The target is the arginine repressor from a Chloroflexota bacterium, possibly a single domain of it.

Target sequence: MSKRKRQEAILSLIAKHQIATQEELVERLSRVGMPTTQATVSRDIAELGLVRIGGPESHYGKPSEGLGAASPGGREDRLRRLLRDLPLTVRRGQGIAVLTTTPGSANSIASAIDAVAWPEVIGTLAGDDTIFVALELHPRAYGGLAQRLAGLGAYVQPED

Starting binder: PSWEELERRLREILVREDGASEEGLSRLFRIAKENYPDPEKRVEALEVFVRGVVAYFEEKRRRQ

All structures and binding outcomes here come from computation, and none has been measured.

The first mutant is E44->L, in the binder's third helix, where the glutamate rests against target L137. Grafting it onto the starting binder leaves the predicted grip about the same. The leucine meets the same L137 and adds no other partner. The starting binder remains the incumbent, the best design so far.

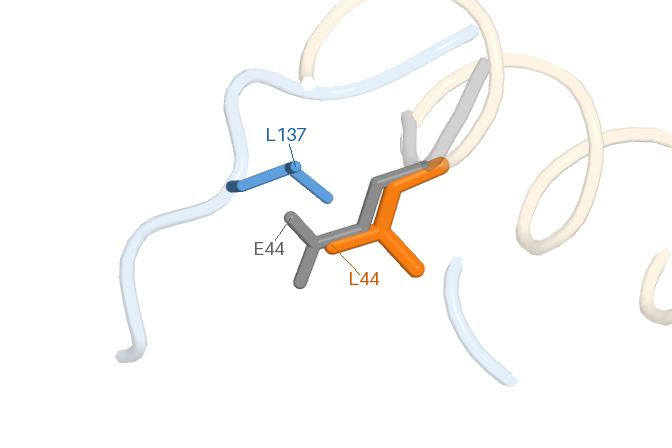
E44->L beside target L137, with the old side chain in gray, the new one in orange and the target in blue. These views use one predicted model apiece and draw its polar contacts as dashes; the text goes by what most predictions agree on, which may be fewer bonds.

A20->Y changes the loop between the binder's first two helices, where the alanine touches target L125. The substitution renders the modelled binder far stickier toward the target. The tyrosine spreads over target L125, A126, G127 and F132. Covering this largely nonpolar patch probably outweighs two losses: the backbone hydrogen bond from binder G19 to target G127, and the contact of binder V48 with target L137. This mutant becomes the incumbent.

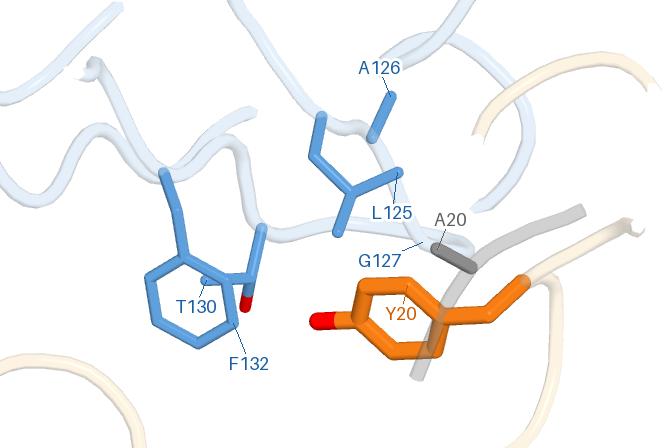
A20->Y with target L125, A126, G127 and F132.

Y20->L replaces the ring lying across target L125, A126, G127 and F132 with an aliphatic side chain. Predicted affinity after the change is reduced. Leucine keeps target L125 and F132 but misses A126 and G127, and binder L14 slips off target L125. Being hydrophobic seems not to make up for the lost coverage here, so Y20 stays.

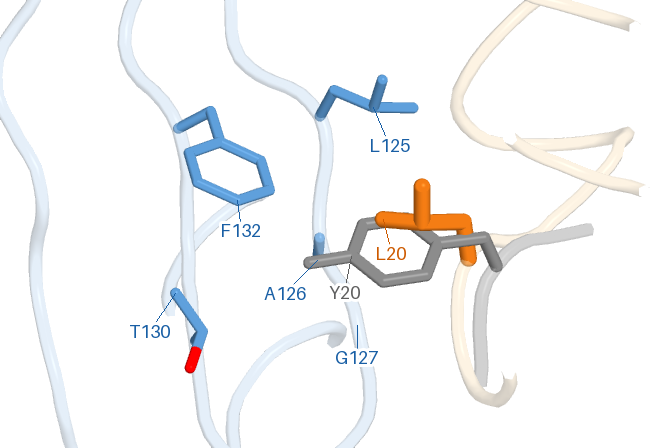
Y20->L with target L125, A126, G127 and F132.

G19->R/G52->Q replaces two binder glycines: G19 in the loop grazes target A126, G127 and D128, and G52 in the third helix grazes target Q94 and I96. This mutant's computed affinity is far lower than the incumbent's. R19 forms a salt bridge with target D128 and Q52 presses on target Q94 and I96, but binder L25, A55 and Y56 lose target L125, Q94 and V98, respectively. The added bulk may disturb the surrounding fit, though neither substitution can be blamed alone.

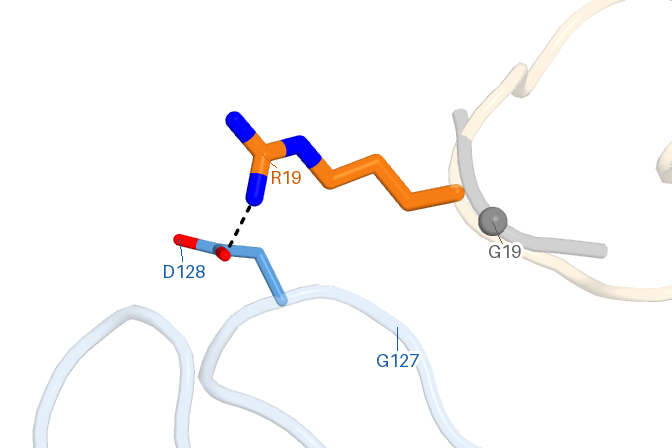
G19->R near target G127 and D128, with the old binder overlaid on the new pose.

Y20->Q/A32->V removes the ring from the target patch around L125 and enlarges a second-helix alanine that only brushes target I122. Grafting the pair onto the incumbent greatly loosens its predicted grip. Q20 hydrogen-bonds to the backbone of target A126, and V32 settles against target I122. Lost ring packing is a plausible cause, but the two effects are not separated.

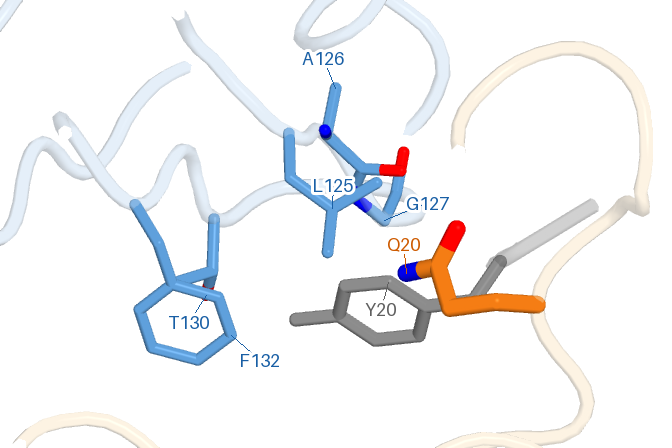
Y20->Q with target L125, A126, G127 and F132.

Y20->V puts a short, branched side chain where tyrosine spans target L125, A126, G127 and F132. It renders the binder far less sticky in the prediction. Valine reaches only target L125, less of the patch than leucine covers, which may explain the larger drop.

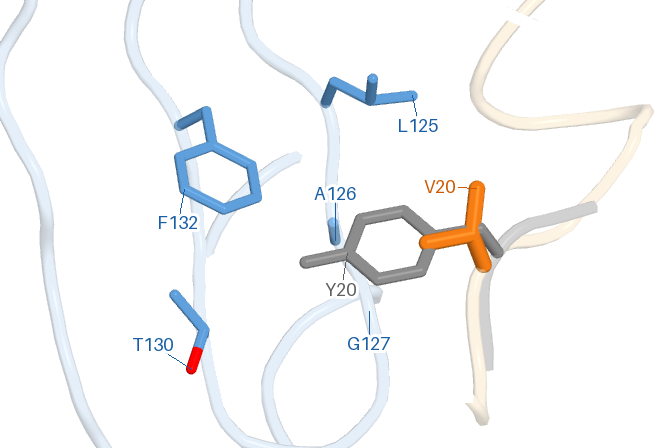
Y20->V with target L125, A126, G127 and F132.

A32->F enlarges the second-helix alanine at the edge of target I122, this time on its own. Predicted affinity for the target is improved. The phenylalanine lies against target I122 and A134, and binder V48 regains target L137, while binder L14 and I31 lose target L125 and D114, respectively. The ring probably fills nonpolar space that alanine leaves open. The incumbent now carries Y20 and F32.

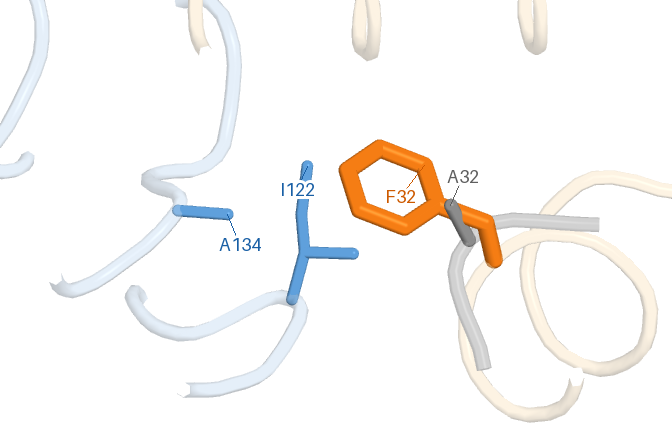
A32->F with target I122 and A134.

Y20->A restores the starting alanine in place of the ring on target L125, A126, G127 and F132. Against the incumbent, this mutant's predicted affinity is similar. Alanine touches only target L125, and the backbone hydrogen bond between binder G19 and target G127 returns. The contacts do not explain why the tyrosine matters so much less than before; its value may depend on what occupies binder position 32. The incumbent keeps Y20.

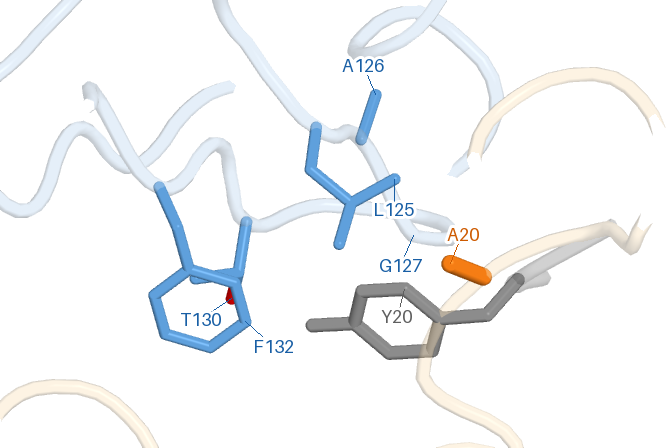
Y20->A with target L125, A126, G127 and F132.

D18->Y/Y20->W alters the binder loop twice, at an aspartate that skims target G127 and D128 and at the tyrosine on the L125 patch. Grafting both onto the incumbent leaves its modelled grip essentially unchanged. W20 covers the same patch and adds target T130, while Y18 finds no lasting partner. The larger ring appears to be tolerated, but neither substitution is kept.

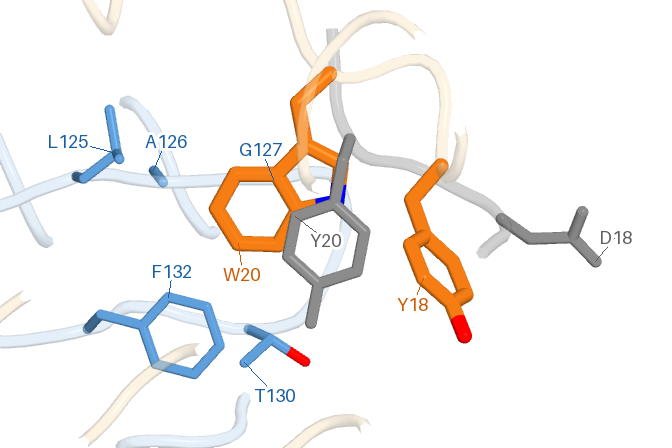
D18->Y/Y20->W with target L125, A126, G127, T130 and F132.

D18->F changes only the loop aspartate near target G127 and D128. It is predicted to make the binder less sticky. F18 lands on target A126, G127, T130 and F132, while binder Y20 loses target G127 and F132. The two rings seem to compete for one surface, and D18 stays.

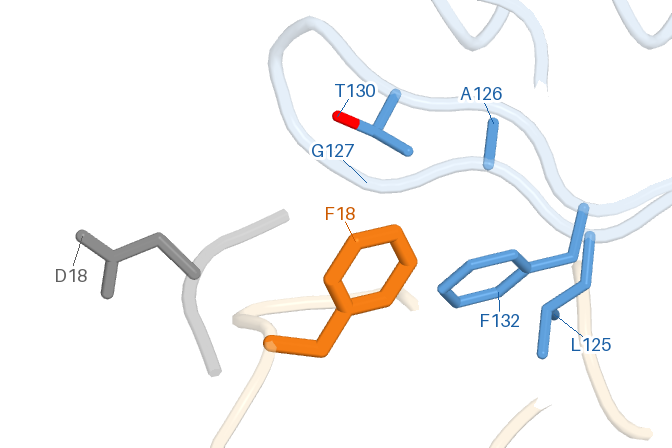
D18->F near target A126, G127, T130 and F132, with the old binder overlaid on the new pose.

G19->T/F32->R replaces the loop glycine that grazes target N107, A126, G127 and D128, along with the ring on target I122 and A134. Computed affinity afterward is sharply reduced. T19 hardly meets the target, R32 holds no stable contact, and binder Y20 loses target L125, A126 and G127. A charge probably suits the ring's nonpolar site poorly, although the threonine may also distort the loop.

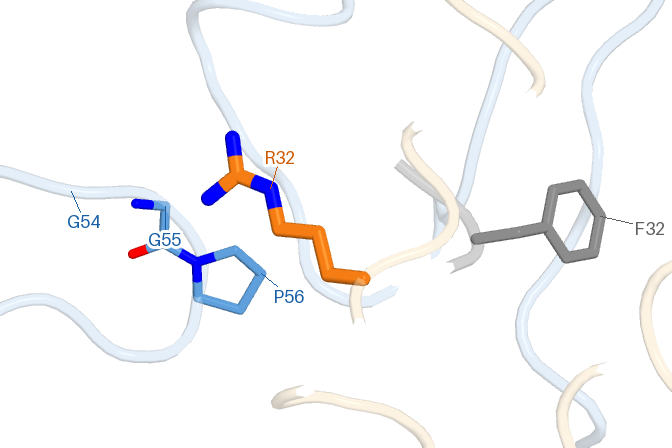
F32->R with target G54, G55 and P56, and the old binder overlaid on the new pose.

I31->A/Y36->F trims a second-helix isoleucine resting on target I122 and removes the hydroxyl from a tyrosine in the following loop, which touches target I122 and hydrogen-bonds to target E136. This mutant's predicted affinity is higher than the incumbent's. A31 makes only glancing contact, F36 stays on target I122, and binder N35 joins it there. The hydrogen bond to E136 goes, as does the salt bridge between binder R27 and target D114. Closer seating around target I122 may account for the gain, which cannot be assigned to either substitution alone. Both enter the incumbent.

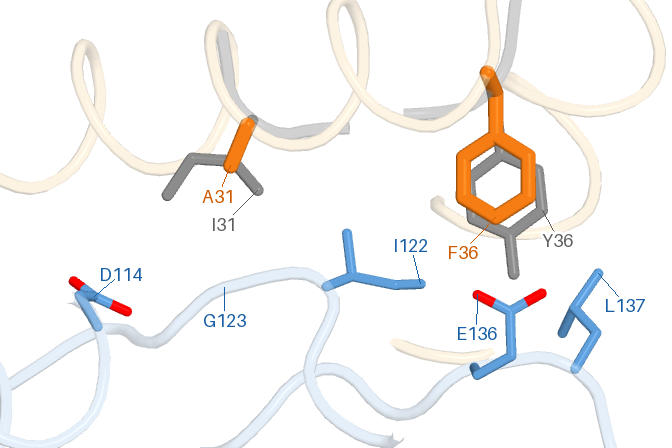
I31->A/Y36->F with target D114, I122, G123 and E136.

A31->Q lengthens the new alanine, which just reaches target I122 and G123. Grafting it onto the incumbent makes no clear difference to the predicted grip. The glutamine hydrogen-bonds to target D114 and leans on target G123, perhaps gaining only enough to pay for ordering a flexible polar side chain. A31 stays.

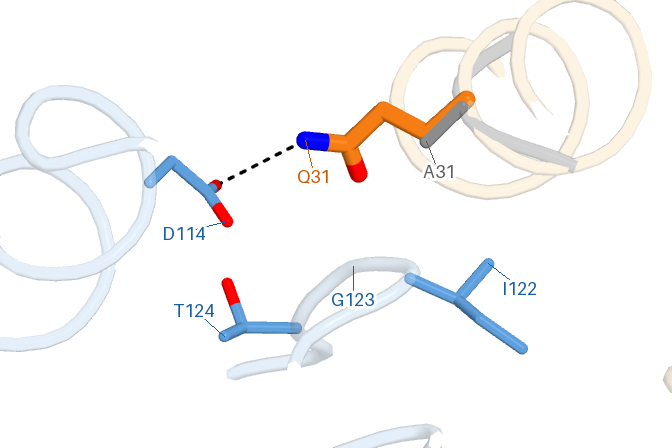
A31->Q near target D114, I122 and G123, with the old binder overlaid on the new pose.

Y20->F takes the hydroxyl off the loop ring on target L125, A126, G127 and F132. The modelled binder is about as sticky as before. Phenylalanine keeps the same partners, suggesting that the hydroxyl contributes little. The incumbent is unchanged.

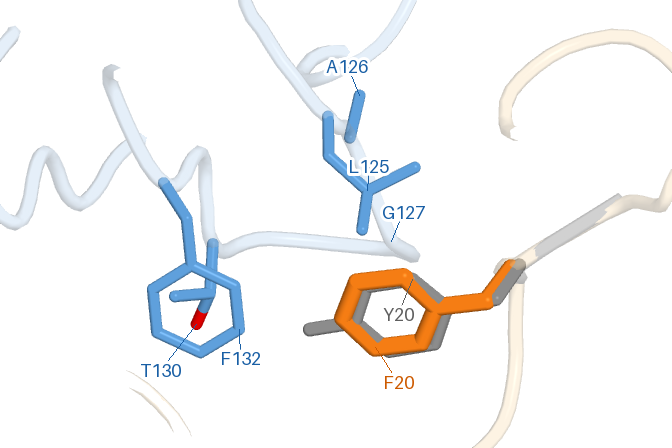
Y20->F with target L125, A126, G127 and F132.

F32->Y adds a hydroxyl to the second-helix ring on target I122 and A134. Expected affinity after the substitution is about the same. The tyrosine retains both partners, although binder N35 loses its hydrogen bond to the backbone of target I122 and binder L10 leaves target L125. Either ring seems to fit, and F32 stays.

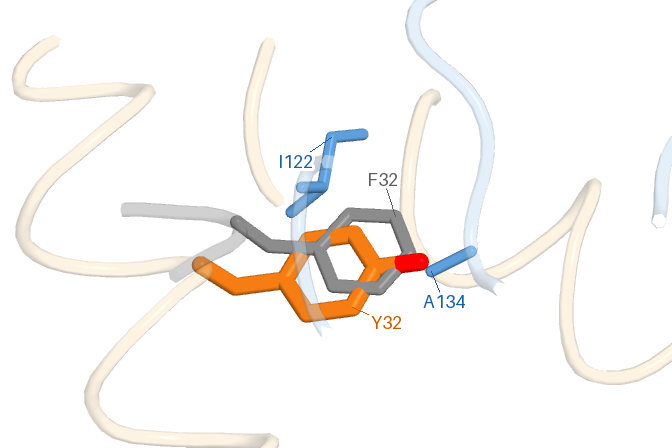
F32->Y with target I122 and A134.

L14->I/F32->K changes a first-helix leucine that brushes target L125, together with the ring on target I122 and A134. The mutant falls far below the incumbent in predicted affinity. I14 now sits against target L125, but K32 keeps only target I122, and binder L28 and N35 lose target L125 and I122, respectively. As with arginine, trading the ring for a charge is the likely cost, though neither mutant isolates it.

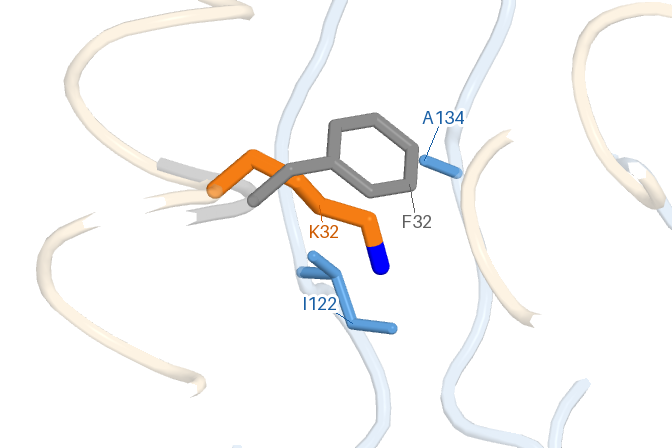
F32->K with target I122 and A134.

E34->R/A45->T reverses a second-helix charge that has no regular target partner and enlarges a third-helix alanine on target L137. Grafting the pair onto the incumbent leaves its computed grip much as it is. R34 also finds no partner, while T45 touches target I122 as well as L137, apparently to little effect. Neither is carried forward.

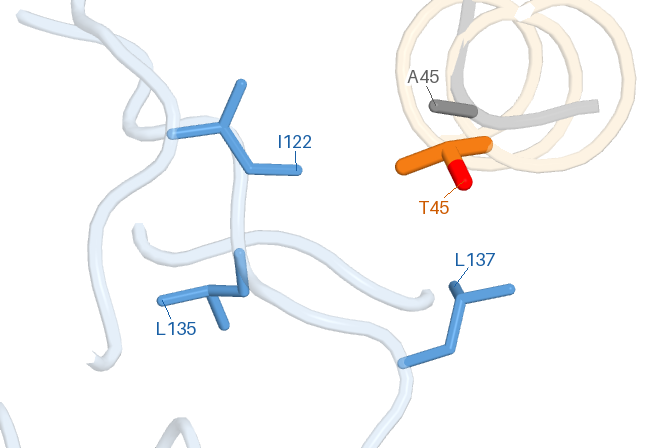
A45->T with target I122, L135 and L137.

A45->R puts a long, charged side chain at the same position beside target L137. It renders the binder neither clearly more nor less sticky in the prediction. The arginine keeps target L137 and hydrogen-bonds to the backbone of target L135. Binder R27 regains its salt bridge with target D114, while binder V48 loses target G95. These changes may offset one another, and A45 stays.

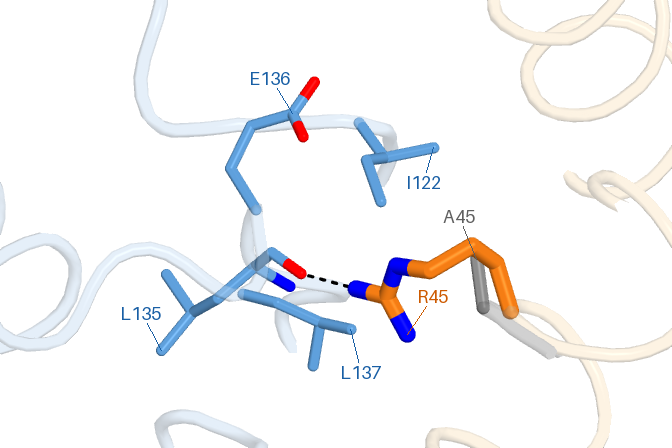
A45->R with target I122, L135, E136 and L137.

The best design overall is A20->Y/I31->A/A32->F/Y36->F, which has a confidently modelled interface and is predicted to bind far better than the starting binder.

Final binder: PSWEELERRLREILVREDGYSEEGLSRLFRAFKENFPDPEKRVEALEVFVRGVVAYFEEKRRRQ

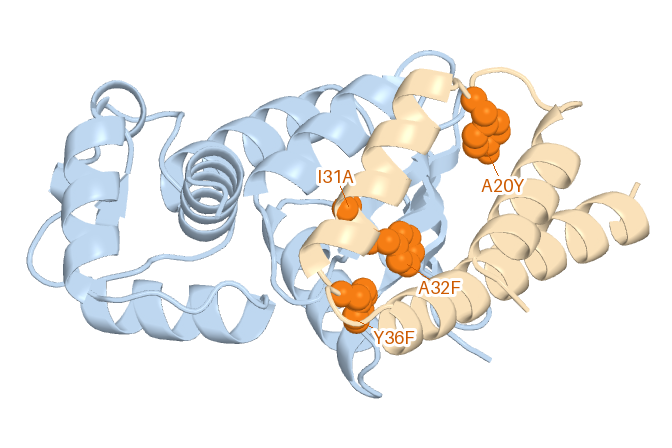
The final complex, with the target in pale blue, the binder in pale orange and side chains that differ from the start as orange spheres.

The predictions favor a binder that covers the nonpolar face of the target's strands. Binder L10, L25 and L28 gather on target L125, while binder F49, V53, Y56 and F57 surround target F132, though none of these is varied here. Binder position 32 does best with an aromatic ring, F or Y, against target I122 and A134. Binder position 20 favors a ring across target L125, A126, G127 and F132, with Y, F and apparently W all serving, although alanine does about as well once F32 is present. Near target I122, binder A31 and F36 are favored as a pair, while binder positions 44 and 45 tolerate the replacements tried.

The predictions argue against leucine or valine at binder position 20, at least without F32, and against a competing phenylalanine at 18. On the evidence of paired substitutions only, they also disfavor a positive charge at 32 and bulky replacements for both G19 and G52. Added hydrogen bonds and salt bridges bring no clear predicted gain in these mutants, so well-fitted nonpolar packing comes first.